Biochemist: Which surface does this nanobody cover? Its target is a RelE/ParE family toxin from a type II toxin-antitoxin system of Adlercreutzia.

Target sequence: MKYTLEFYETETGSCPVADFLISLPAKARRKATTYFEVLEEGGPNLREPYTKHLRDGLYELRCQCGQDTMRFIFFYFENRIIAATNGFREKTRKTPARELRLADERRKDYVRRYSNEA

Starting nanobody: QVQLVESGGGLVQPGGSLRLSCAASGFPFRILVMTWVRQAPGKGPEWIADISSSGKTNRDDSTKGRFTISRDNAKNTLYLQMTSLKPEDTALYYCTAGASMGRRGRGNYGYRGPGTQVTVSS

Here is the predicted structure of the unmutated complex.
């Protein structure tokens, strides 16, 4: 089944992943864009080294462009949506606990708002 | 550096057609949901249609069949083809970059263009 890629938006209209992508040098932004396209096409079939399961249905898309080591946390929703919650720079192999908590909070907010907008 | 520029608006008679364009630069157009929104004088923003990176579309029921959203990722350009225009379609039309959650009037992502005026009048 083909998935639709979405970026999480706050209630006030901020889009953290888009803001992060805009902050990157053009070459890094283009590479990250290509990785998201590959993720959208491959969905759950895309595996390491491109994606890594973190915990509780949170996944990480991993992209490196020169000195730019980029990570994006996402989750699958209703077997049809890939929802990206945060993007950040991280050179270590471990995902920072702060980013994991933020992703979980954003997932809960996404699910709550999506259900209320039925 | 982020830029969205709409064009193609104007004065048109009822029943007429217009094609709006939105040229984008400085952000990851190819992977963002893109959205057309309109705002008539004295009214709040009204979501019209959005289109995913893969080309999947959603449209408001009131303009379904008359307005068609499309995109050209190679040119970083979003389009709105409008037909059978009515006086009630008179509004400022603008594009936004945003998630599909904007379909329900909640997408107010901060990157939007200045808009292009569409006026439908005899």
């Amino acid at each position: 089944m083909k998935y639709t890629l979405e970026f999480y938006e706050t209630e006030t209209g901020s889009c953290p992943v888009a803001d992060f992508l805009i902050s990157l040098p053009a070459k890094a932004r283009r590479k990250a864009t290509t990785y998201f396209e590959v993720l959208e096409e491959g969905g759950p079939n895309l595996r390491e080294p491109y994606t890594k399961h973190l915990r509780d249905g949170l996944y990480e898309l991993r992209c490196q462009c020169g000195q730019d080591t980029m990570r994006f946390i996402f989750f699958y929703f209703e077997n049809r949506i890939i929802a990206a919650t945060n993007g950040f720079r991280e050179k270590t192999r471990k995902t920072p606990a702060r980013e994991l908590r933020l992703a979980d909070e954003r997932r809960k907010d996404y699910v709550r708002r999506y259900s209320n907008e039925a | 550096q982020v830029q969205l520029v709409e064009s193609g608006g104007g004065l048109v008679q009822p029943g007429g057609s217009l094609r709006l364009s939105c040229a984008a630069s400085g952000f990851p157009f190819r992977i963002l949901v893109m959205t057309w929104v309109r705002q008539a004088p004295g009214k709040g923003p009204e979501w019209i249609a959005d289109i995913s990176s893969s080309g999947k579309t959603n449209r408001d029921d009131s303009t379904k069949g008359r307005f068609t959203i499309s995109r050209d990722n190679a040119k970083n350009t979003l389009y709105l083809q409008m037909t059978s225009l009515k006086p009630e379609d008179t509004a400022l039309y603008y594009c936004t970059a945003g998630a599909s959650m904007g379909r329900r009037g909640r997408g107010n992502y901060g990157y939007r263009g200045p808009g292009t005026q569409v006026t439908v009048s005899s």

Structural biologist: It covers a strand near the toxin's N terminus, the following loop and neighbouring helices. All structures and outcomes here are computed predictions, not measurements. Numbering is sequential along each chain, with no antibody scheme. Each variant is compared with the template, the best design so far.

Biochemist: Does L to F at position 32 leave binding intact?

Structural biologist: Yes, and it improves predicted binding. In CDR1, leucine rests against the target's F7. Phenylalanine keeps that contact and reaches the target's A18, probably filling this hydrophobic patch more fully. Elsewhere, the binder's M101 and Y109 gain backbone hydrogen bonds to the target's E6 and E9. This becomes the template.

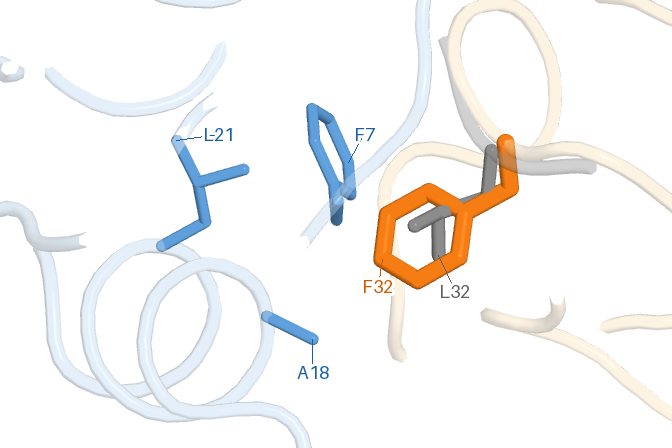
L to F at position 32, with the old side chain gray, the new one orange, and target residues F7, A18 and L21 blue. Each close-up shows one of several predicted models, with close polar atoms joined by dashes; a bond that most other predictions lack is treated as absent in the text.

Biochemist: With G to L at position 110, does the binder hold on any differently?

Structural biologist: Yes, it is predicted to hold on far better. This CDR3 glycine makes a backbone hydrogen bond with the target's G13. Leucine trades that for packing against the target's C15, while the binder's I31 gains contact with the target's L5. Added nonpolar contact plausibly outweighs losing that bond and the one from the binder's Y109. The template now carries F32 and L110.

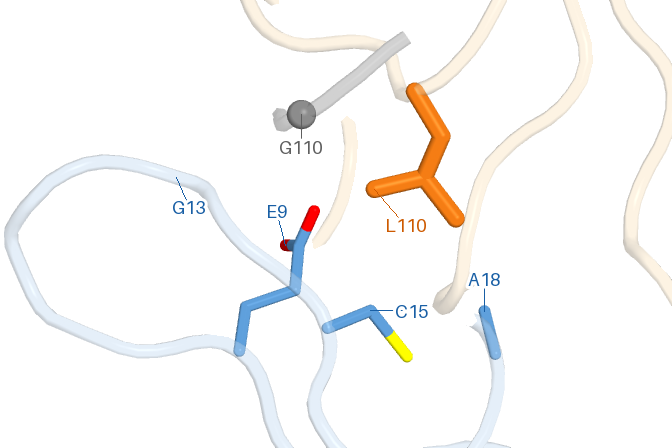
G to L at position 110, with target residues E9, G13, C15 and A18.

Biochemist: Does P to S at position 28 make the binder less sticky?

Structural biologist: Yes, far less sticky in the prediction. Proline lies against the target's L21 and T33, whereas the serine variant cannot be placed reliably. The ring may both supply nonpolar surface and stiffen CDR1.

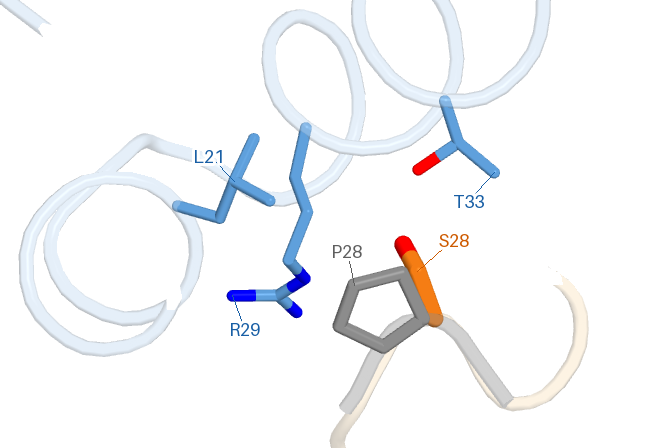
P to S at position 28, overlaid on the template's pose, with target residues L21, R29 and T33.

Biochemist: Does binding survive A to M at position 99?

Structural biologist: It is predicted to suffer greatly. This CDR3 alanine sits against the target's F7 and E9, its backbone hydrogen-bonded to that of F7. Methionine gives no trustworthy arrangement, perhaps because so close an approach leaves no room for it.

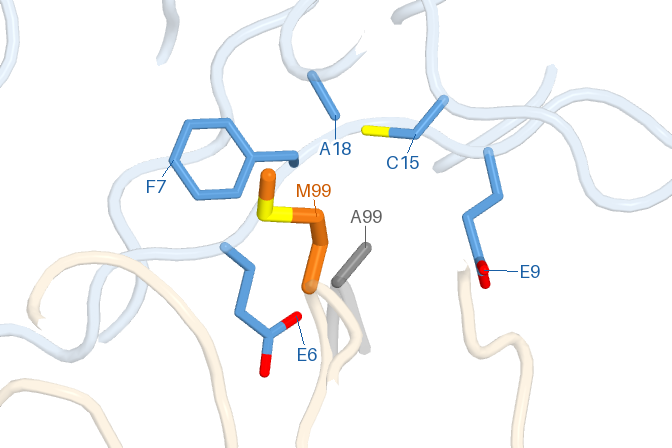
A to M at position 99, overlaid on the template's pose, with target residues F7, E9 and C15.

Biochemist: If we swap L to Y at position 110, is the hold any different?

Structural biologist: Yes, the modelled hold is far weaker. Tyrosine still meets the target's C15 and adds its E9 and S14, so lost contact is no explanation. A large, polar-tipped ring may simply suit this loop less well than leucine.

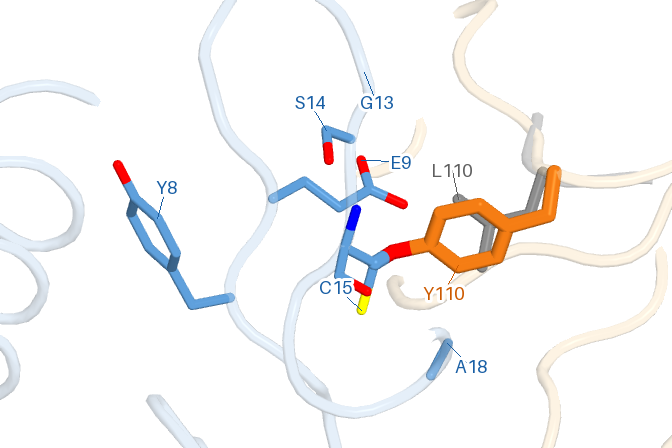
L to Y at position 110, with target residues E9, S14 and C15.

Biochemist: Is the binder less sticky with S to R at position 54?

Structural biologist: Yes, it is expected to be much less sticky. This CDR2 serine only grazes the target's Y3 and E40. Arginine might seem a good partner for glutamate, but the variant has no dependable placement, leaving the cause unclear.

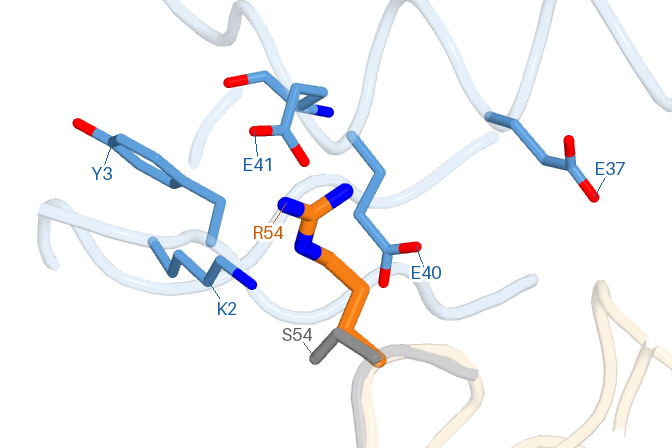
S to R at position 54, overlaid on the template's pose, with target residues K2, Y3 and E40.

Biochemist: Does R to H at position 30 leave binding intact?

Structural biologist: No, it severely impairs predicted binding. This CDR1 arginine lies along a target helix, touching T33, hydrogen-bonding to T34 and forming a salt bridge with E37. The histidine complex is uncertain, but a shorter, mostly neutral side chain is unlikely to replace those interactions.

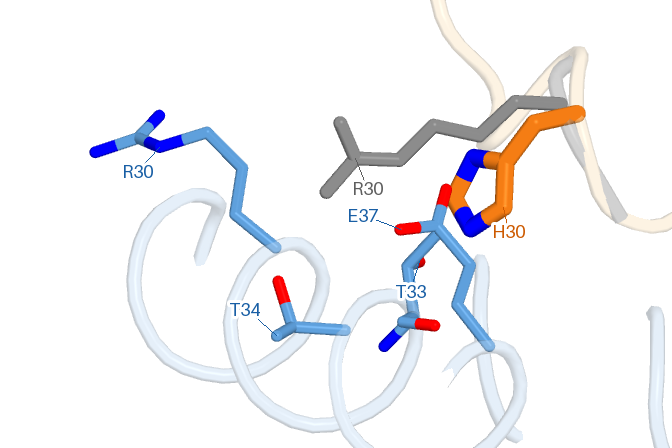
R to H at binder position 30, overlaid on the template's pose, with target residues T33, T34 and E37.

Biochemist: Does R to Y at position 104 alter the binder's hold?

Structural biologist: Yes, it loses much of its computed hold. This CDR3 arginine pairs with the target's E6 and leans on its Y114, though near its like-charged R80. Tyrosine yields no reliable pose, suggesting that the salt bridge is worth more than relief from repulsion.

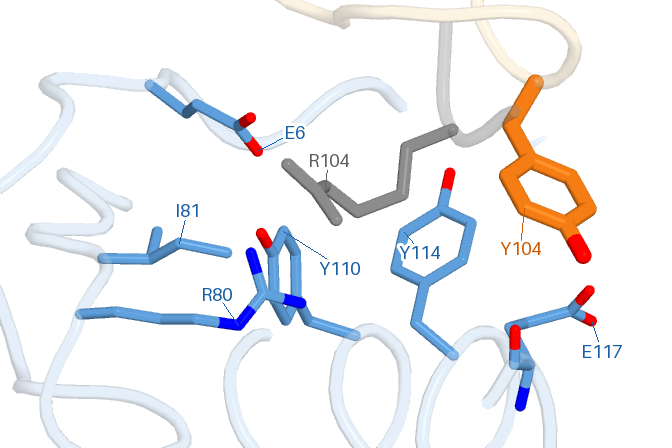
R to Y at position 104, overlaid on the template's pose, with target residues E6, R80 and Y114.

Biochemist: With I to F at position 31, does stickiness drop?

Structural biologist: Yes, sharply, in the prediction. Isoleucine nestles among the target's L5, F7, T33 and F36. Phenylalanine keeps those neighbours and adds E37, but the binder's R30 loses its salt bridge and its S53 loses a hydrogen bond to the target's E40. The extra bulk seems to disturb nearby polar pairs.

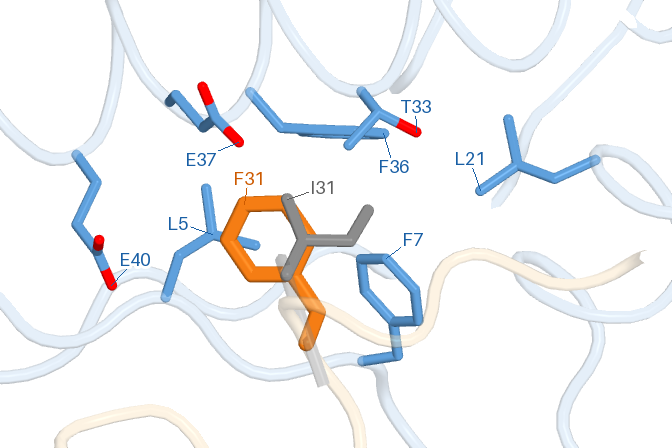
I to F at position 31, with target residues L5, F7, T33, F36 and E37.

Biochemist: Is binding preserved with G to Y at position 105?

Structural biologist: No, predicted binding is far worse. This glycine has no consistent target contact and the variant's placement is uncertain, so contacts do not explain it. CDR3 may need glycine's backbone freedom here.

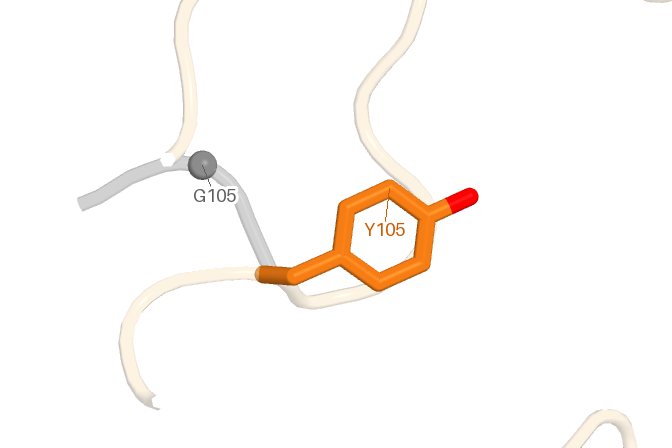
G to Y at position 105, overlaid on the template's pose, with no target residue close enough to draw.

Biochemist: With S to D at position 54, does it hold on differently?

Structural biologist: Yes, its expected hold is far poorer. Serine's light touch on the target's Y3 and E40 gives way to no convincing pose. Since both charges fare badly, this spot may prefer something small and neutral.

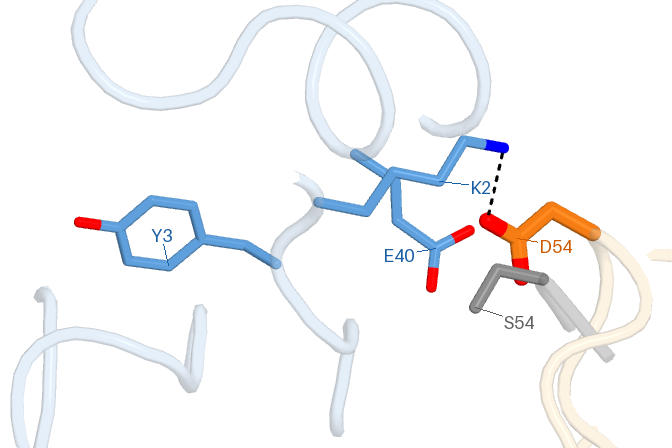
S to D at position 54, with target residues K2, Y3 and E40.

Biochemist: Does S to P at position 52 cost any stickiness?

Structural biologist: Yes, a great deal, as modelled. Serine just brushes the target's T4, and proline makes no lasting contact. The binder's S100 and M101 also lose their hydrogen bonds to the target's E6, so proline may distort CDR2 and unsettle CDR3 in turn.

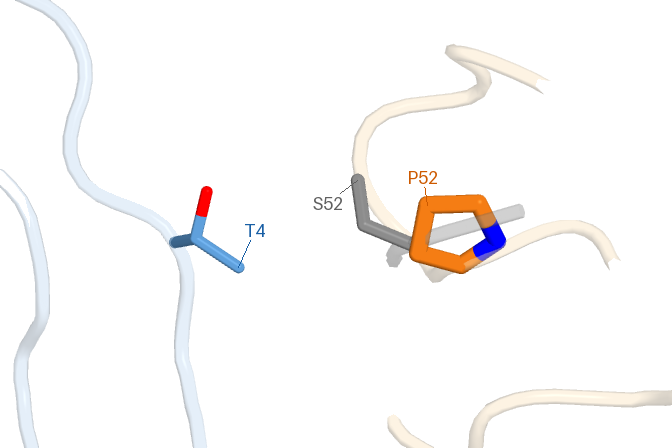
S to P at position 52, with target residue T4.

Biochemist: Does I to Y at position 31 leave binding intact?

Structural biologist: No, computed binding falls steeply. Tyrosine keeps the target's L5, F7 and F36, loses T33 and hydrogen-bonds to E40. The binder shifts, and its S53 and A99 lose their hydrogen bonds to the target. As with phenylalanine, an aromatic ring appears too large.

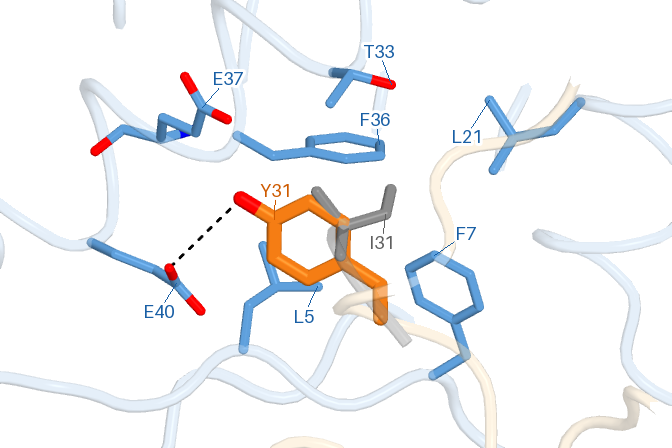
I to Y at position 31, with target residues L5, F7, T33, F36 and E40.

Biochemist: If we swap G to Y at position 26, is the hold different?

Structural biologist: Not really; it is predicted to be about the same. Glycine skims the target's I22 and tyrosine finds no steady partner, so this edge of CDR1 probably contributes little. The template keeps glycine.

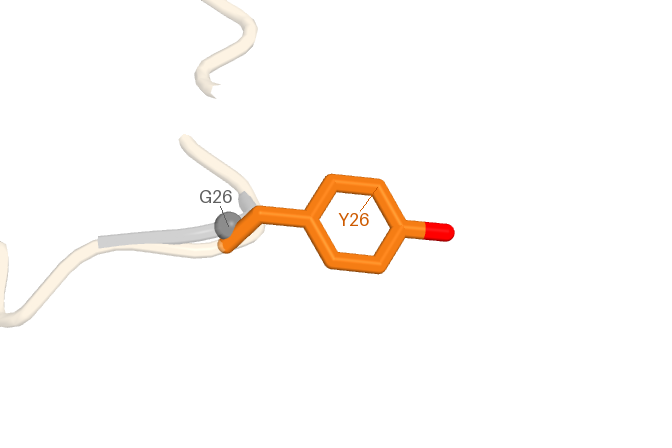
G to Y at position 26, with no target residue close enough to draw.

Biochemist: Is the binder less sticky with F to I at position 27?

Structural biologist: Yes, it is predicted to be less sticky. Phenylalanine rests on the target's I22, and isoleucine does not maintain that hydrophobic contact, presumably for lack of reach.

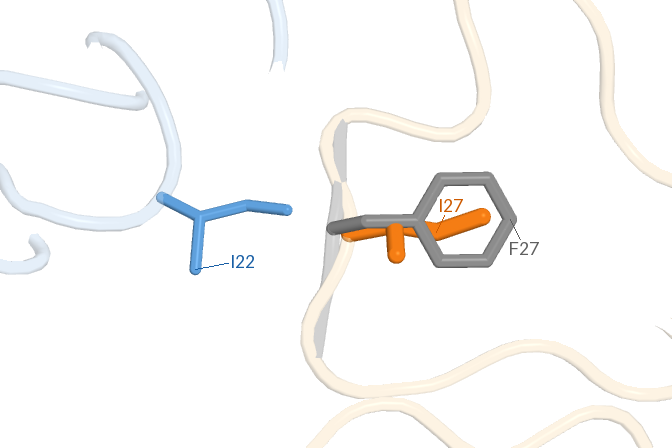
F to I at position 27, with target residue I22.

Biochemist: Does P to N at position 28 preserve binding?

Structural biologist: No, it greatly weakens modelled binding. Where proline meets the target's L21 and T33, asparagine gives no credible complex. Like serine, it is polar and more flexible, which may explain both results.

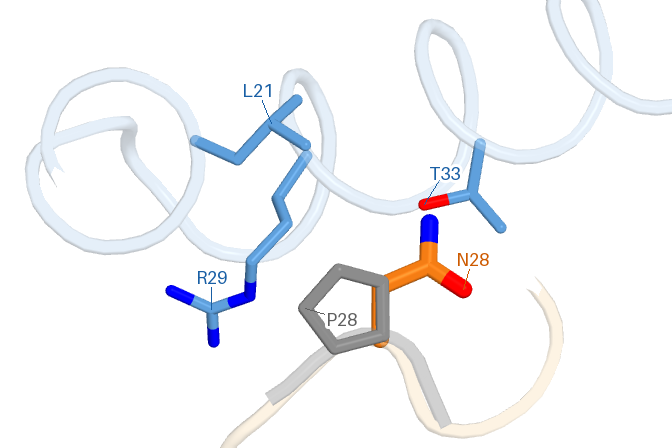
P to N at position 28, overlaid on the template's pose, with target residues L21, R29 and T33.

Biochemist: Which design ranks highest overall?

Structural biologist: The one combining L to F at position 32 with G to L at position 110, predicted to bind far better than the start and with a confidently modelled interface.

Its sequence: QVQLVESGGGLVQPGGSLRLSCAASGFPFRIFVMTWVRQAPGKGPEWIADISSSGKTNRDDSTKGRFTISRDNAKNTLYLQMTSLKPEDTALYYCTAGASMGRRGRGNYLYRGPGTQVTVSS

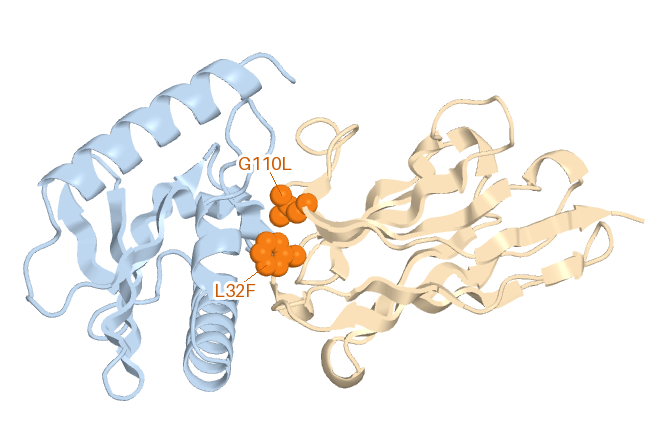
The whole final complex, with the target pale blue, the binder pale orange, and the side chains that differ from the start as orange spheres.

Biochemist: What does this target want from a binder?

Structural biologist: The predictions favor closely fitted nonpolar side chains. In CDR1, that means F27 against the target's I22, P28 against its L21 and T33, I31 between its strand and helix, and F32 across its F7 and A18. In CDR3, they favor a small A99 beside the strand and an aliphatic L110 on the target's C15.

Around these, they favor arginines at binder positions 30 and 104 for the target's E37 and E6, with hydrogen bonds preserved from the binder's S53 to the target's E40, and from its S100 and M101 to the target's E6. They argue against aromatic rings at binder position 31, tyrosine at 105 or 110, bulk at 99, polar replacements at 28, charge at 54 and proline at 52.